A nanobody against a bacterial Se/S carrier protein-like domain

The surface we are looking at belongs to a bacterial protein, the putative Se/S carrier protein-like domain-containing protein. The patch our nanobody covers runs from the end of one helix, along a largely hydrophobic loop and into a strand, with a second helix and neighbouring strands bringing charged groups to its edges. Every structure and every effect on binding that we discuss comes from a computational prediction, and none has been measured.

Here is the target: MVREGERVAIFNSIHRVMKAEKLLKGQGMVILLIPAPRDLHADCGLAIRYASADAVAVESSLREADLEPEEIHEKTAVGYSRLP

And here is the starting nanobody: EVQLVESGGGLVQPGGSLRLSCAASGFTFSKVPLSWVRQAPGKGLEWIGRIYSKDFTDYNPSLKSLVTISRDNSKNTLYLQMNSLRAEDTATYYCATKLVDYALEEFKEYWGQGTTVTVSS

The two are predicted to dock like this:
């Protein structure tokens, strides 16, 4: 379950999410591949979960590898908030 | 059993330098990020930085010029080098890690007991 203070990265294909997961694990990032939360209505059934404290490291790594997620959501006390 | 044990704290004069160590056991050290965090007397926790690999460290911007985090995977040891120490750097310094428990699909945090650094004339 995604907890407050965590982020979920959504990708537009299973190929991209699997590449992202492999990249991030290879770099030692603390991430989990999860079923995409139903609240986010993602077409791809998988997403990447990570702590907001790791966001700079995770997101910069994805950007540098041309694996930017289509959406990033942060879990807050009141639900998911989509980030730019 | 995951264990993190900090050492190297003590009394140091202003302007001095100190290297802290964190000995780790109970997990595959080379494959996980590790953090340093400090707590000054009567204050909240202040994050110092997190090392993901030897070439990938994320620092608290306000401390970046004063500290260097490194790791020696052959010794399962994390280091914090501090330079130009000031009285405000007096604190208990902790190492910490967050591991993935794949069976539970959760993140788990582990902390050491801390080592105390006192910067005083």
């Amino acid at each position: 379950m995604v907890r407050e203070g965590e982020r979920v990265a959504i990708f537009n294909s299973i190929h991209r999410v699997m590449k992202a997961e492999k990249l991030l694990k290879g770099q030692g990032m603390v991430i989990l591949l999860i079923p995409a939360p139903r609240d986010l209505h993602a077409d791809c059934g998988l997403a990447i979960r990570y702590a907001s404290a790791d966001a700079v490291a995770v997101e910069s790594s994805l950007r540098e590898a041309d694996l930017e997620p289509e959406e990033i959501h942060e879990k807050t006390a009141v639900g998911y908030s989509r980030l730019p | 059993e995951v264990q993190l044990v900090e050492s190297g704290g003590g009394l140091v004069q202003p302007g001095g330098s100190l290297r802290l160590s964190c000995a780790a056991s109970g997990f595959t050290f080379s494959k996980v990020p590790l953090s340093w965090v400090r707590q000054a007397p009567g204050k909240g926790l202040e994050w110092i930085g997190r090392i993901y690999s030897k070439d990938f460290t994320d620092y608290n911007p306000s401390l970046k010029s004063l500290v260097t985090i490194s790791r020696d995977n052959s010794k399962n040891t994390l280091y914090l080098q501090m330079n130009s120490l000031r009285a405000e750097d007096t604190a208990t310094y902790y190492c910490a890690t967050k591991l993935v428990d794949y069976a539970l699909e959760e993140f788990k945090e582990y902390w050491g007991q801390g080592t105390t650094v006192t910067v005083s004339s």

We number each chain sequentially, without an antibody scheme. At the start, the binder's CDR2 meets target M29, D54 and A57, while CDR1 touches target V30. CDR3 covers target V30 through L32 and reaches the target arginines R3 and R49. Each step is compared with the baseline, meaning the best design up to that point.

We begin with R50N in the binder's CDR2, which is predicted to diminish binding sharply. Binder R50 forms a salt bridge with target D54, and with asparagine there, the nanobody cannot be placed reliably on the target. A short, neutral amide presumably lacks both the reach and the charge for that pairing. We keep the starting design.

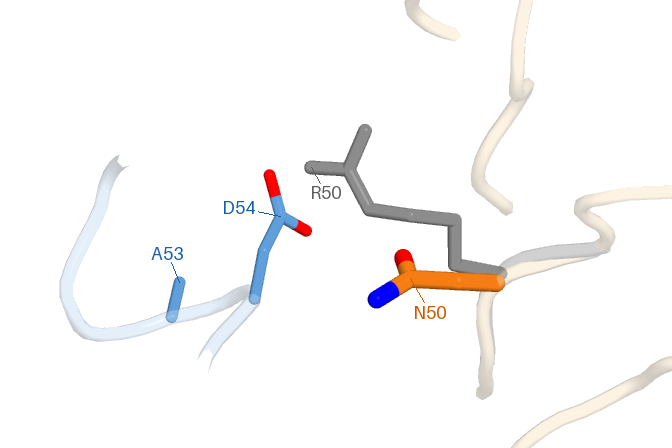
R50N is laid onto the earlier design's pose near target A53 and D54, with the old side chain gray, the new one orange and target residues blue. The close-ups each come from a single predicted structure, whose polar contacts are dashed; the text follows the consensus of the predictions, so the two can differ.

With P33M, in CDR1, predicted binding is essentially unchanged. Methionine rests against target V30, as proline does. Elsewhere, binder S53 gains a backbone hydrogen bond with target Q27, while binder Y52 loses its hydrogen bond to target D54 and binder E106 its salt bridge with target R49. These shifts may roughly cancel, and the baseline stays.

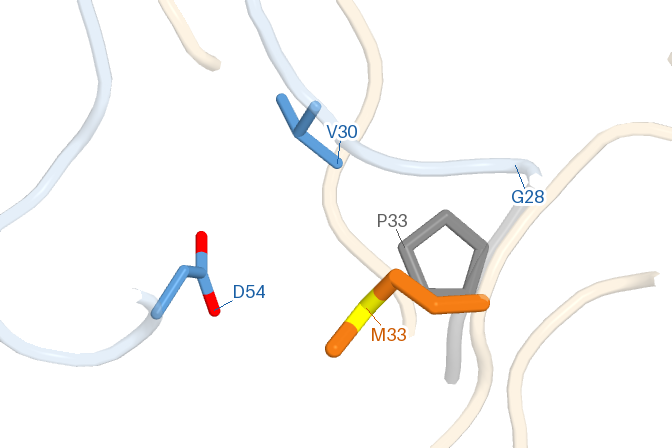
P33M is shown with target G28, V30 and D54.

The next step, F56I+D58V+V100I, is expected to enhance affinity greatly. In CDR2, binder F56 lies against target M29 and A57, whereas I56 lies against Q27 and M29. Binder D58 has no lasting partner, but V58 settles onto V56 and A57 of the target helix. In CDR3, I100 keeps valine's contact with target L32 and also reaches V30. Fuller coverage of nonpolar surface is a plausible explanation, though we cannot credit any one mutation. All three enter the baseline.

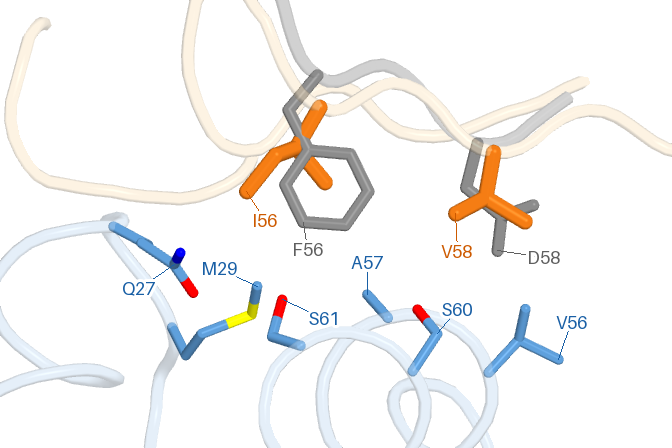
F56I and D58V are shown with target residues including Q27, M29, V56 and A57.

Predicted binding is greatly reduced by S53N+I100Y+F107L. In the baseline, binder S53 only grazes target Q27, I100 covers target V30 and L32, and F107 nestles among target E6, V30, I31, L32, R49 and Y50. The variant yields no trustworthy complex. Leucine may underfill the ring's site, or tyrosine may crowd position 100, but this step cannot separate the effects. We carry none of them forward.

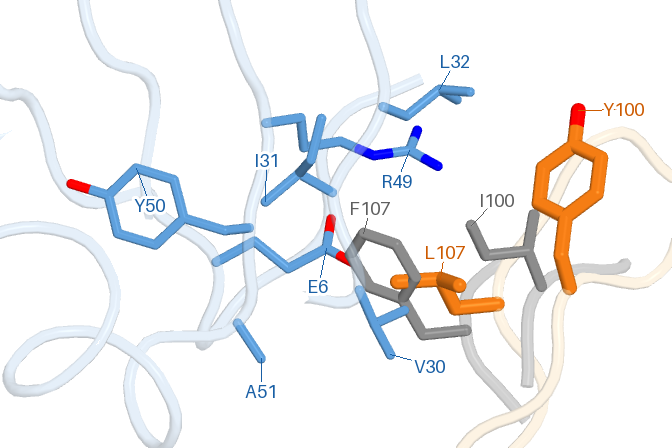
F107L and I100Y appear among target E6, V30, I31, L32, R49, Y50 and A51.

Now consider R50K, which is expected to reduce affinity. Lysine preserves the salt bridge with target D54 but lacks the hydrogen bond that arginine makes, in this baseline, to the backbone of target A53. New hydrogen bonds from binder S53 to the target backbone at G26, Q27 and G28 do not make up the difference. Charge seems to be only part of what arginine offers, with its longer reach and flat, forked end probably also counting. R50 stays.

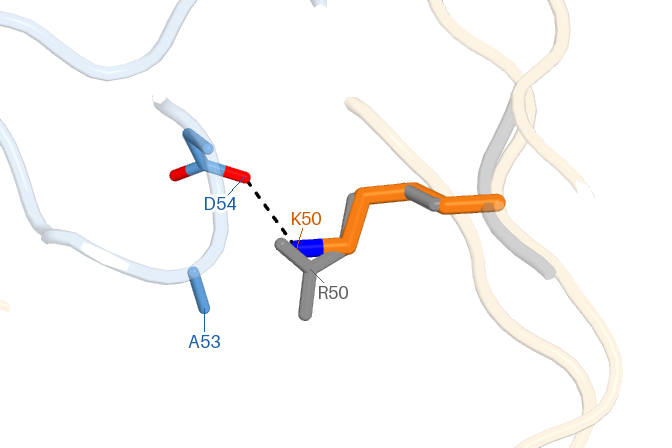
R50K is shown beside target A53 and D54.

Also in CDR2, Y52W is predicted to diminish binding severely. Tyrosine sits against target M29, D54 and A57 and hydrogen-bonds to D54. Tryptophan keeps only M29 and A57. In addition, binder R50 loses its bond to the backbone of target A53, and binder V58 loses touch with target V56. The larger ring lacks tyrosine's hydroxyl and may also push its neighbours off the helix, so we keep Y52.

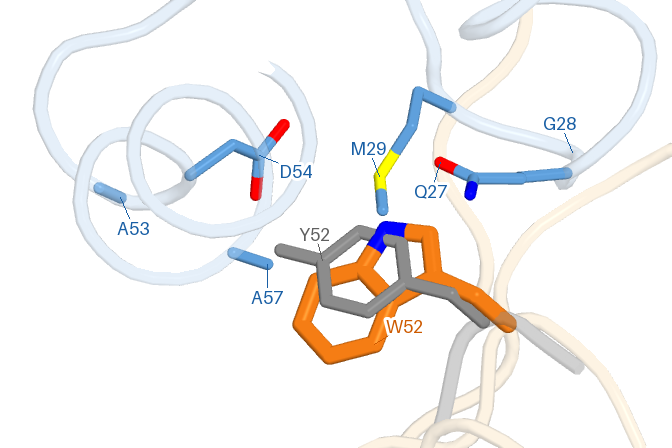
Y52W is shown with target residues including M29, A53, D54 and A57.

With K54G, predicted binding is reduced. Neither lysine nor glycine at this CDR2 position holds a steady contact with the target, so direct contacts do not explain the result. Binder I56 does lose its contact with target Q27, perhaps because glycine makes the loop more flexible. The baseline keeps its lysine.

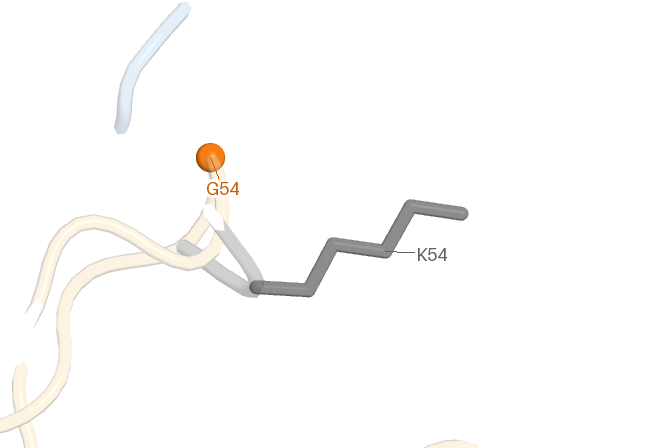
K54G is shown with the old binder laid onto the new pose and no target residue near enough to draw.

Moving to CDR3, Y102I is expected to reduce affinity. Binder Y102 leans on L32 in the target strand, while isoleucine finds no consistent partner. The shorter, branched side chain probably cannot span the distance that the ring does. We retain Y102.

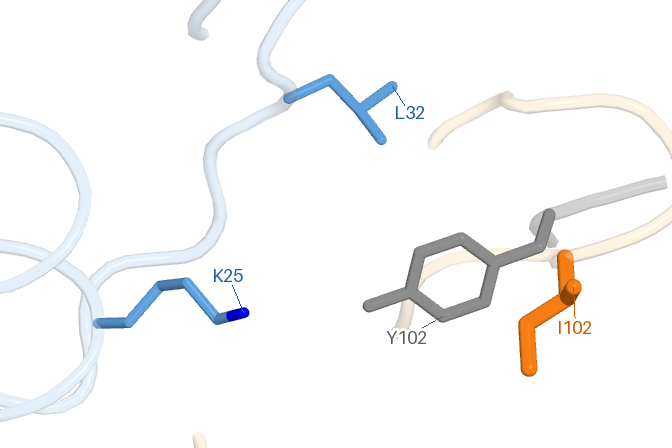
Y102I appears with target K25 and L32.

In the same loop, K98T is predicted to boost binding. Lysine touches target V30 and forms a salt bridge with target D54 in this baseline. Threonine keeps only the V30 contact, and binder R50 also loses its bond to the backbone of target A53. The contacts therefore do not explain the gain. One possibility is that confining a second positive charge beside a hydrophobic loop costs more than it returns, since R50 already pairs with that aspartate. T98 joins the baseline.

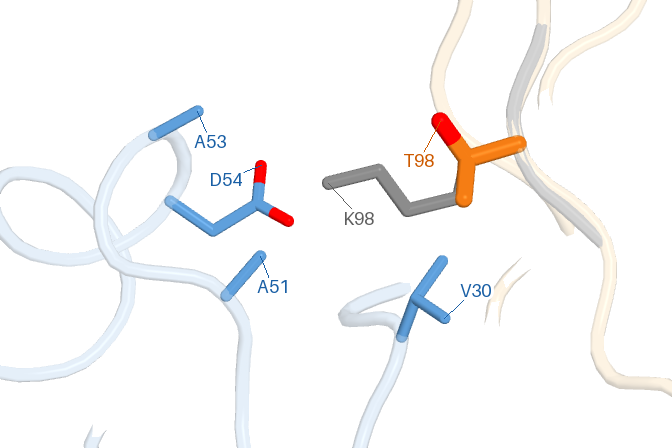
K98T is shown with target V30, A51, A53 and D54.

For Y52K+E105D+E106D, predicted binding is sharply reduced. In the baseline, binder Y52 engages target M29, D54 and A57, binder E105 makes backbone-mediated hydrogen bonds with target M1 and R49, and binder E106 pairs with target R3. The variant has no dependable placement. Losing the ring could be responsible, as could shortening both acidic side chains, and we set all three mutations aside.

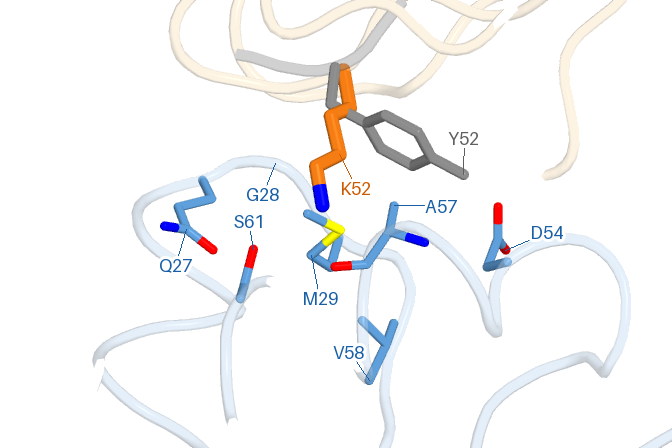
Y52K is laid onto the earlier design's pose, near target residues including M29, D54 and A57.

The combination P33A+S53L+K54G leaves predicted binding about where it is. Binder A33 gives up proline's contact with target V30 and merely brushes G28. Binder L53 keeps serine's contacts with target Q27 and adds G28, while binder G54 loses lysine's faint touch on target G26. Since K54G alone is unfavourable on the previous baseline, gains and losses may be offsetting each other. The baseline does not move.

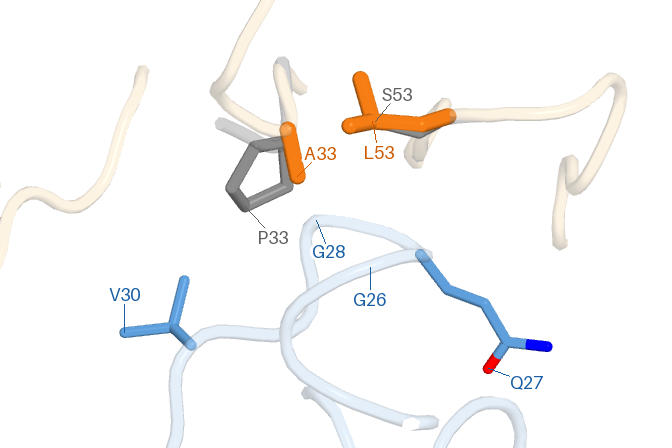
S53L and P33A appear with target G26, Q27, G28 and V30.

Next comes Y52N+T98Y+I100Y, which is expected to reduce affinity drastically. It removes the binder ring beside target D54 and puts bulky rings where T98 and I100 meet target V30 and, for I100, L32. No credible arrangement of the two proteins emerges. A gap in CDR2 and crowding in CDR3 are both reasonable guesses, and none of these mutations is kept.

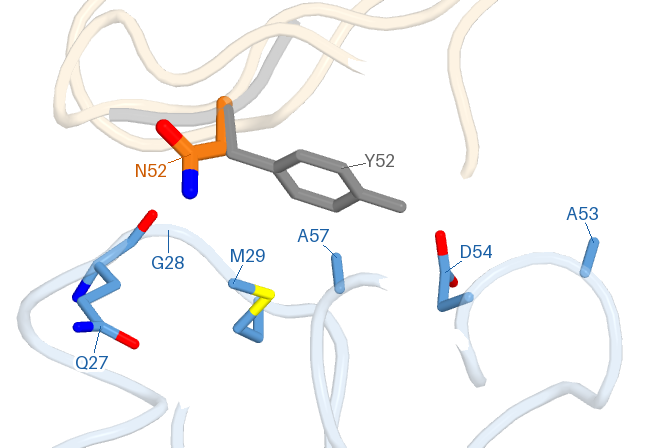
Y52N is laid onto the earlier design's pose among target Q27, G28, M29, A53, D54 and A57.

R50Y is predicted to diminish binding greatly. It removes the charge that pairs with target D54, and the nanobody's position becomes uncertain. Tyrosine is long and can donate a hydrogen bond, yet it fares like asparagine, which suggests that positive charge matters here. We stay with arginine.

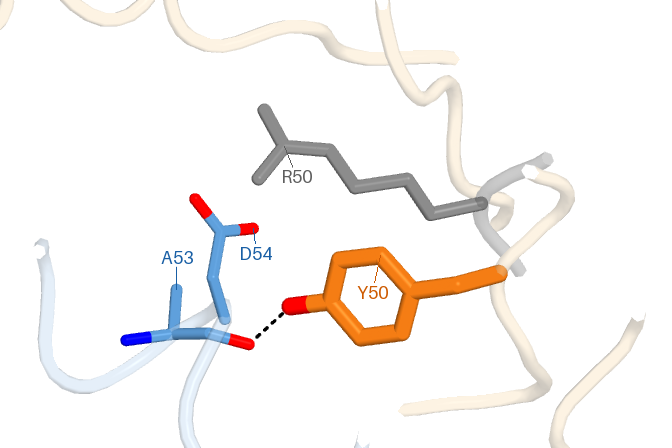
R50Y is shown next to target A53 and D54.

With I100F, predicted binding is strongly reduced. Isoleucine touches both target V30 and L32, and phenylalanine only L32. Binder L104 gains a backbone hydrogen bond to target R3, but over in CDR2, binder S53, I56 and V58 lose their packing against target Q27, M29 and V56, respectively. An oversized side chain in one loop may be tilting the other loop away. I100 remains.

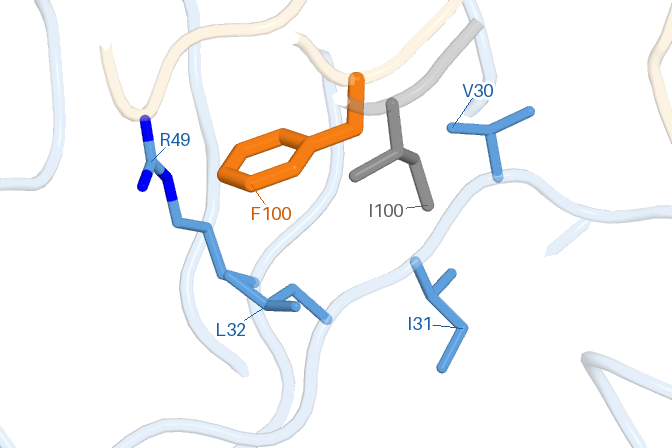
I100F appears with target V30, I31, L32 and R49.

Back in CDR2, S53T makes no appreciable difference to predicted binding. Threonine keeps serine's backbone hydrogen bond and close contact with target Q27, and adds a further hydrogen bond to that residue's backbone. Such a bond may gain little if it merely replaces one to water. The baseline is unchanged.

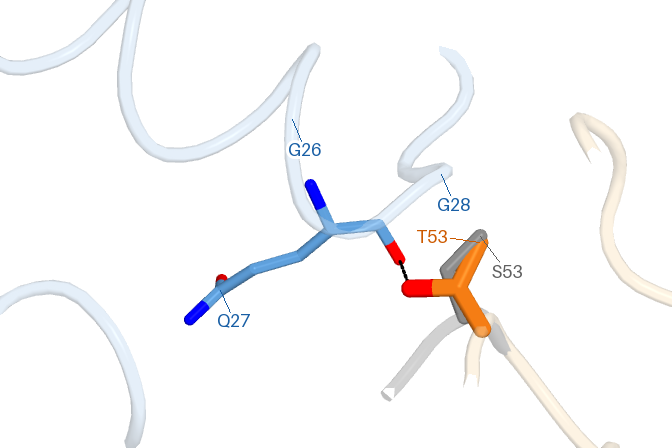
S53T is shown with target G26, Q27 and G28.

At the same position, S53L is expected to enhance affinity. The backbone hydrogen bond with target Q27 persists, and leucine spreads across both Q27 and G28. Glycine leaves the target backbone exposed, which probably offers a larger nonpolar side chain somewhere to rest. Seeing S53L alone also suggests that P33A and K54G, taken together, mask its benefit in the earlier combination. L53 enters the baseline.

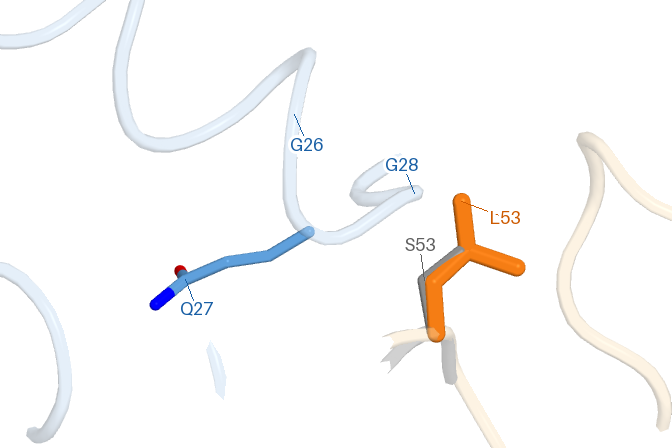
S53L is shown with target G26, Q27 and G28.

V58F+I100V+Y102I is predicted to diminish binding markedly. Binder F58 still meets target V56 and A57, and binder V100 still meets target V30 and L32. However, I102 lets go of target L32, and binder Y52 no longer rests against target D54. Y102I is unfavourable alone and likely contributes, while the share of the other two is unresolved. We keep the baseline.

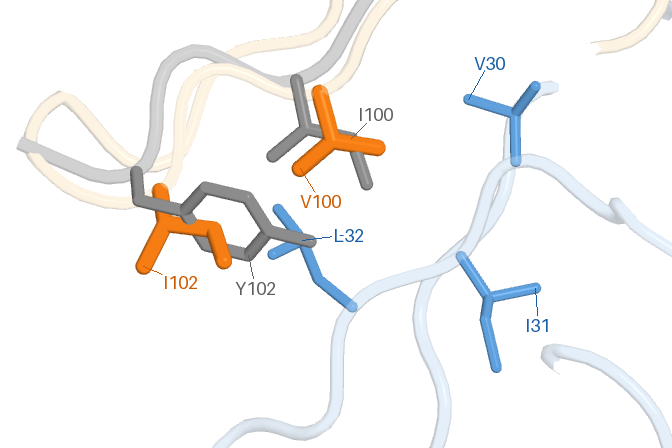
I100V and Y102I appear beside target V30, I31 and L32.

For R50Q+L53D+Y102R, predicted binding is greatly reduced. Binder Q50 offers target D54 a hydrogen bond in place of a salt bridge. Binder D53 still touches target Q27 but loses the backbone bond and the G28 contact, and R102 leaves target L32. Binder Y52 also disengages from target D54, and I56 from target Q27. New contacts from binder P33, W47 and Y52 to target G28, V56 and Q27, respectively, suggest a shifted interface, though we cannot say which mutation drives it. None is adopted.

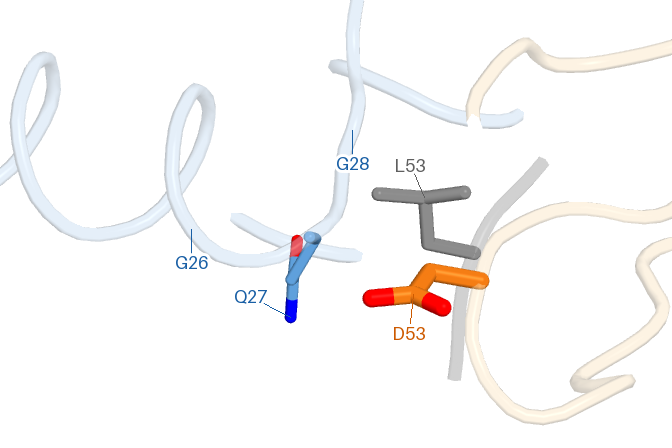
L53D is shown near target G26, Q27 and G28.

The best design of the series is therefore the start with S53L+F56I+D58V+K98T+V100I. Its predicted binding is greatly improved over the start, and its interface is modelled with confidence.

Its sequence is: EVQLVESGGGLVQPGGSLRLSCAASGFTFSKVPLSWVRQAPGKGLEWIGRIYLKDITVYNPSLKSLVTISRDNSKNTLYLQMNSLRAEDTATYYCATTLIDYALEEFKEYWGQGTTVTVSS

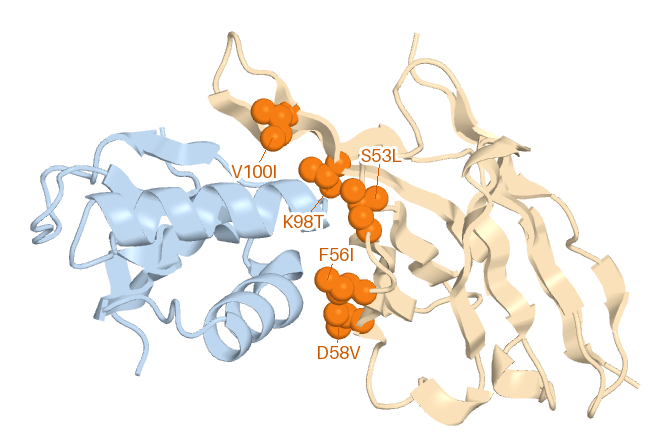
The whole final complex is shown with the target pale blue, the binder pale orange and the side chains that differ from the start as orange spheres.

So what does this target want from a binder? Around target D54, the predictions favor arginine at binder position 50 for the salt bridge, and tyrosine at 52 for its ring and hydrogen bond. Around that polar centre they favor aliphatic side chains, with binder L53 over target Q27 and G28. Binder I56, V58 and I100, whose benefit we see only as a group, cover the target's hydrophobic loop and the surface beside it.

In CDR3, they prefer threonine to lysine at 98 and keep Y102 against target L32. Binder F107 sits between the target's loop and strands, with E105 and E106 engaging target R49 and R3, although none of these three is varied alone. Binder position 33 appears more tolerant, accepting methionine.

The predictions argue against neutral residues or even lysine at binder position 50, tryptophan at 52, glycine at 54, an aromatic ring at 100 and isoleucine at 102. Overall, they favor preserving the arginine and tyrosine on the target's aspartate and surrounding them with nonpolar side chains sized to fit.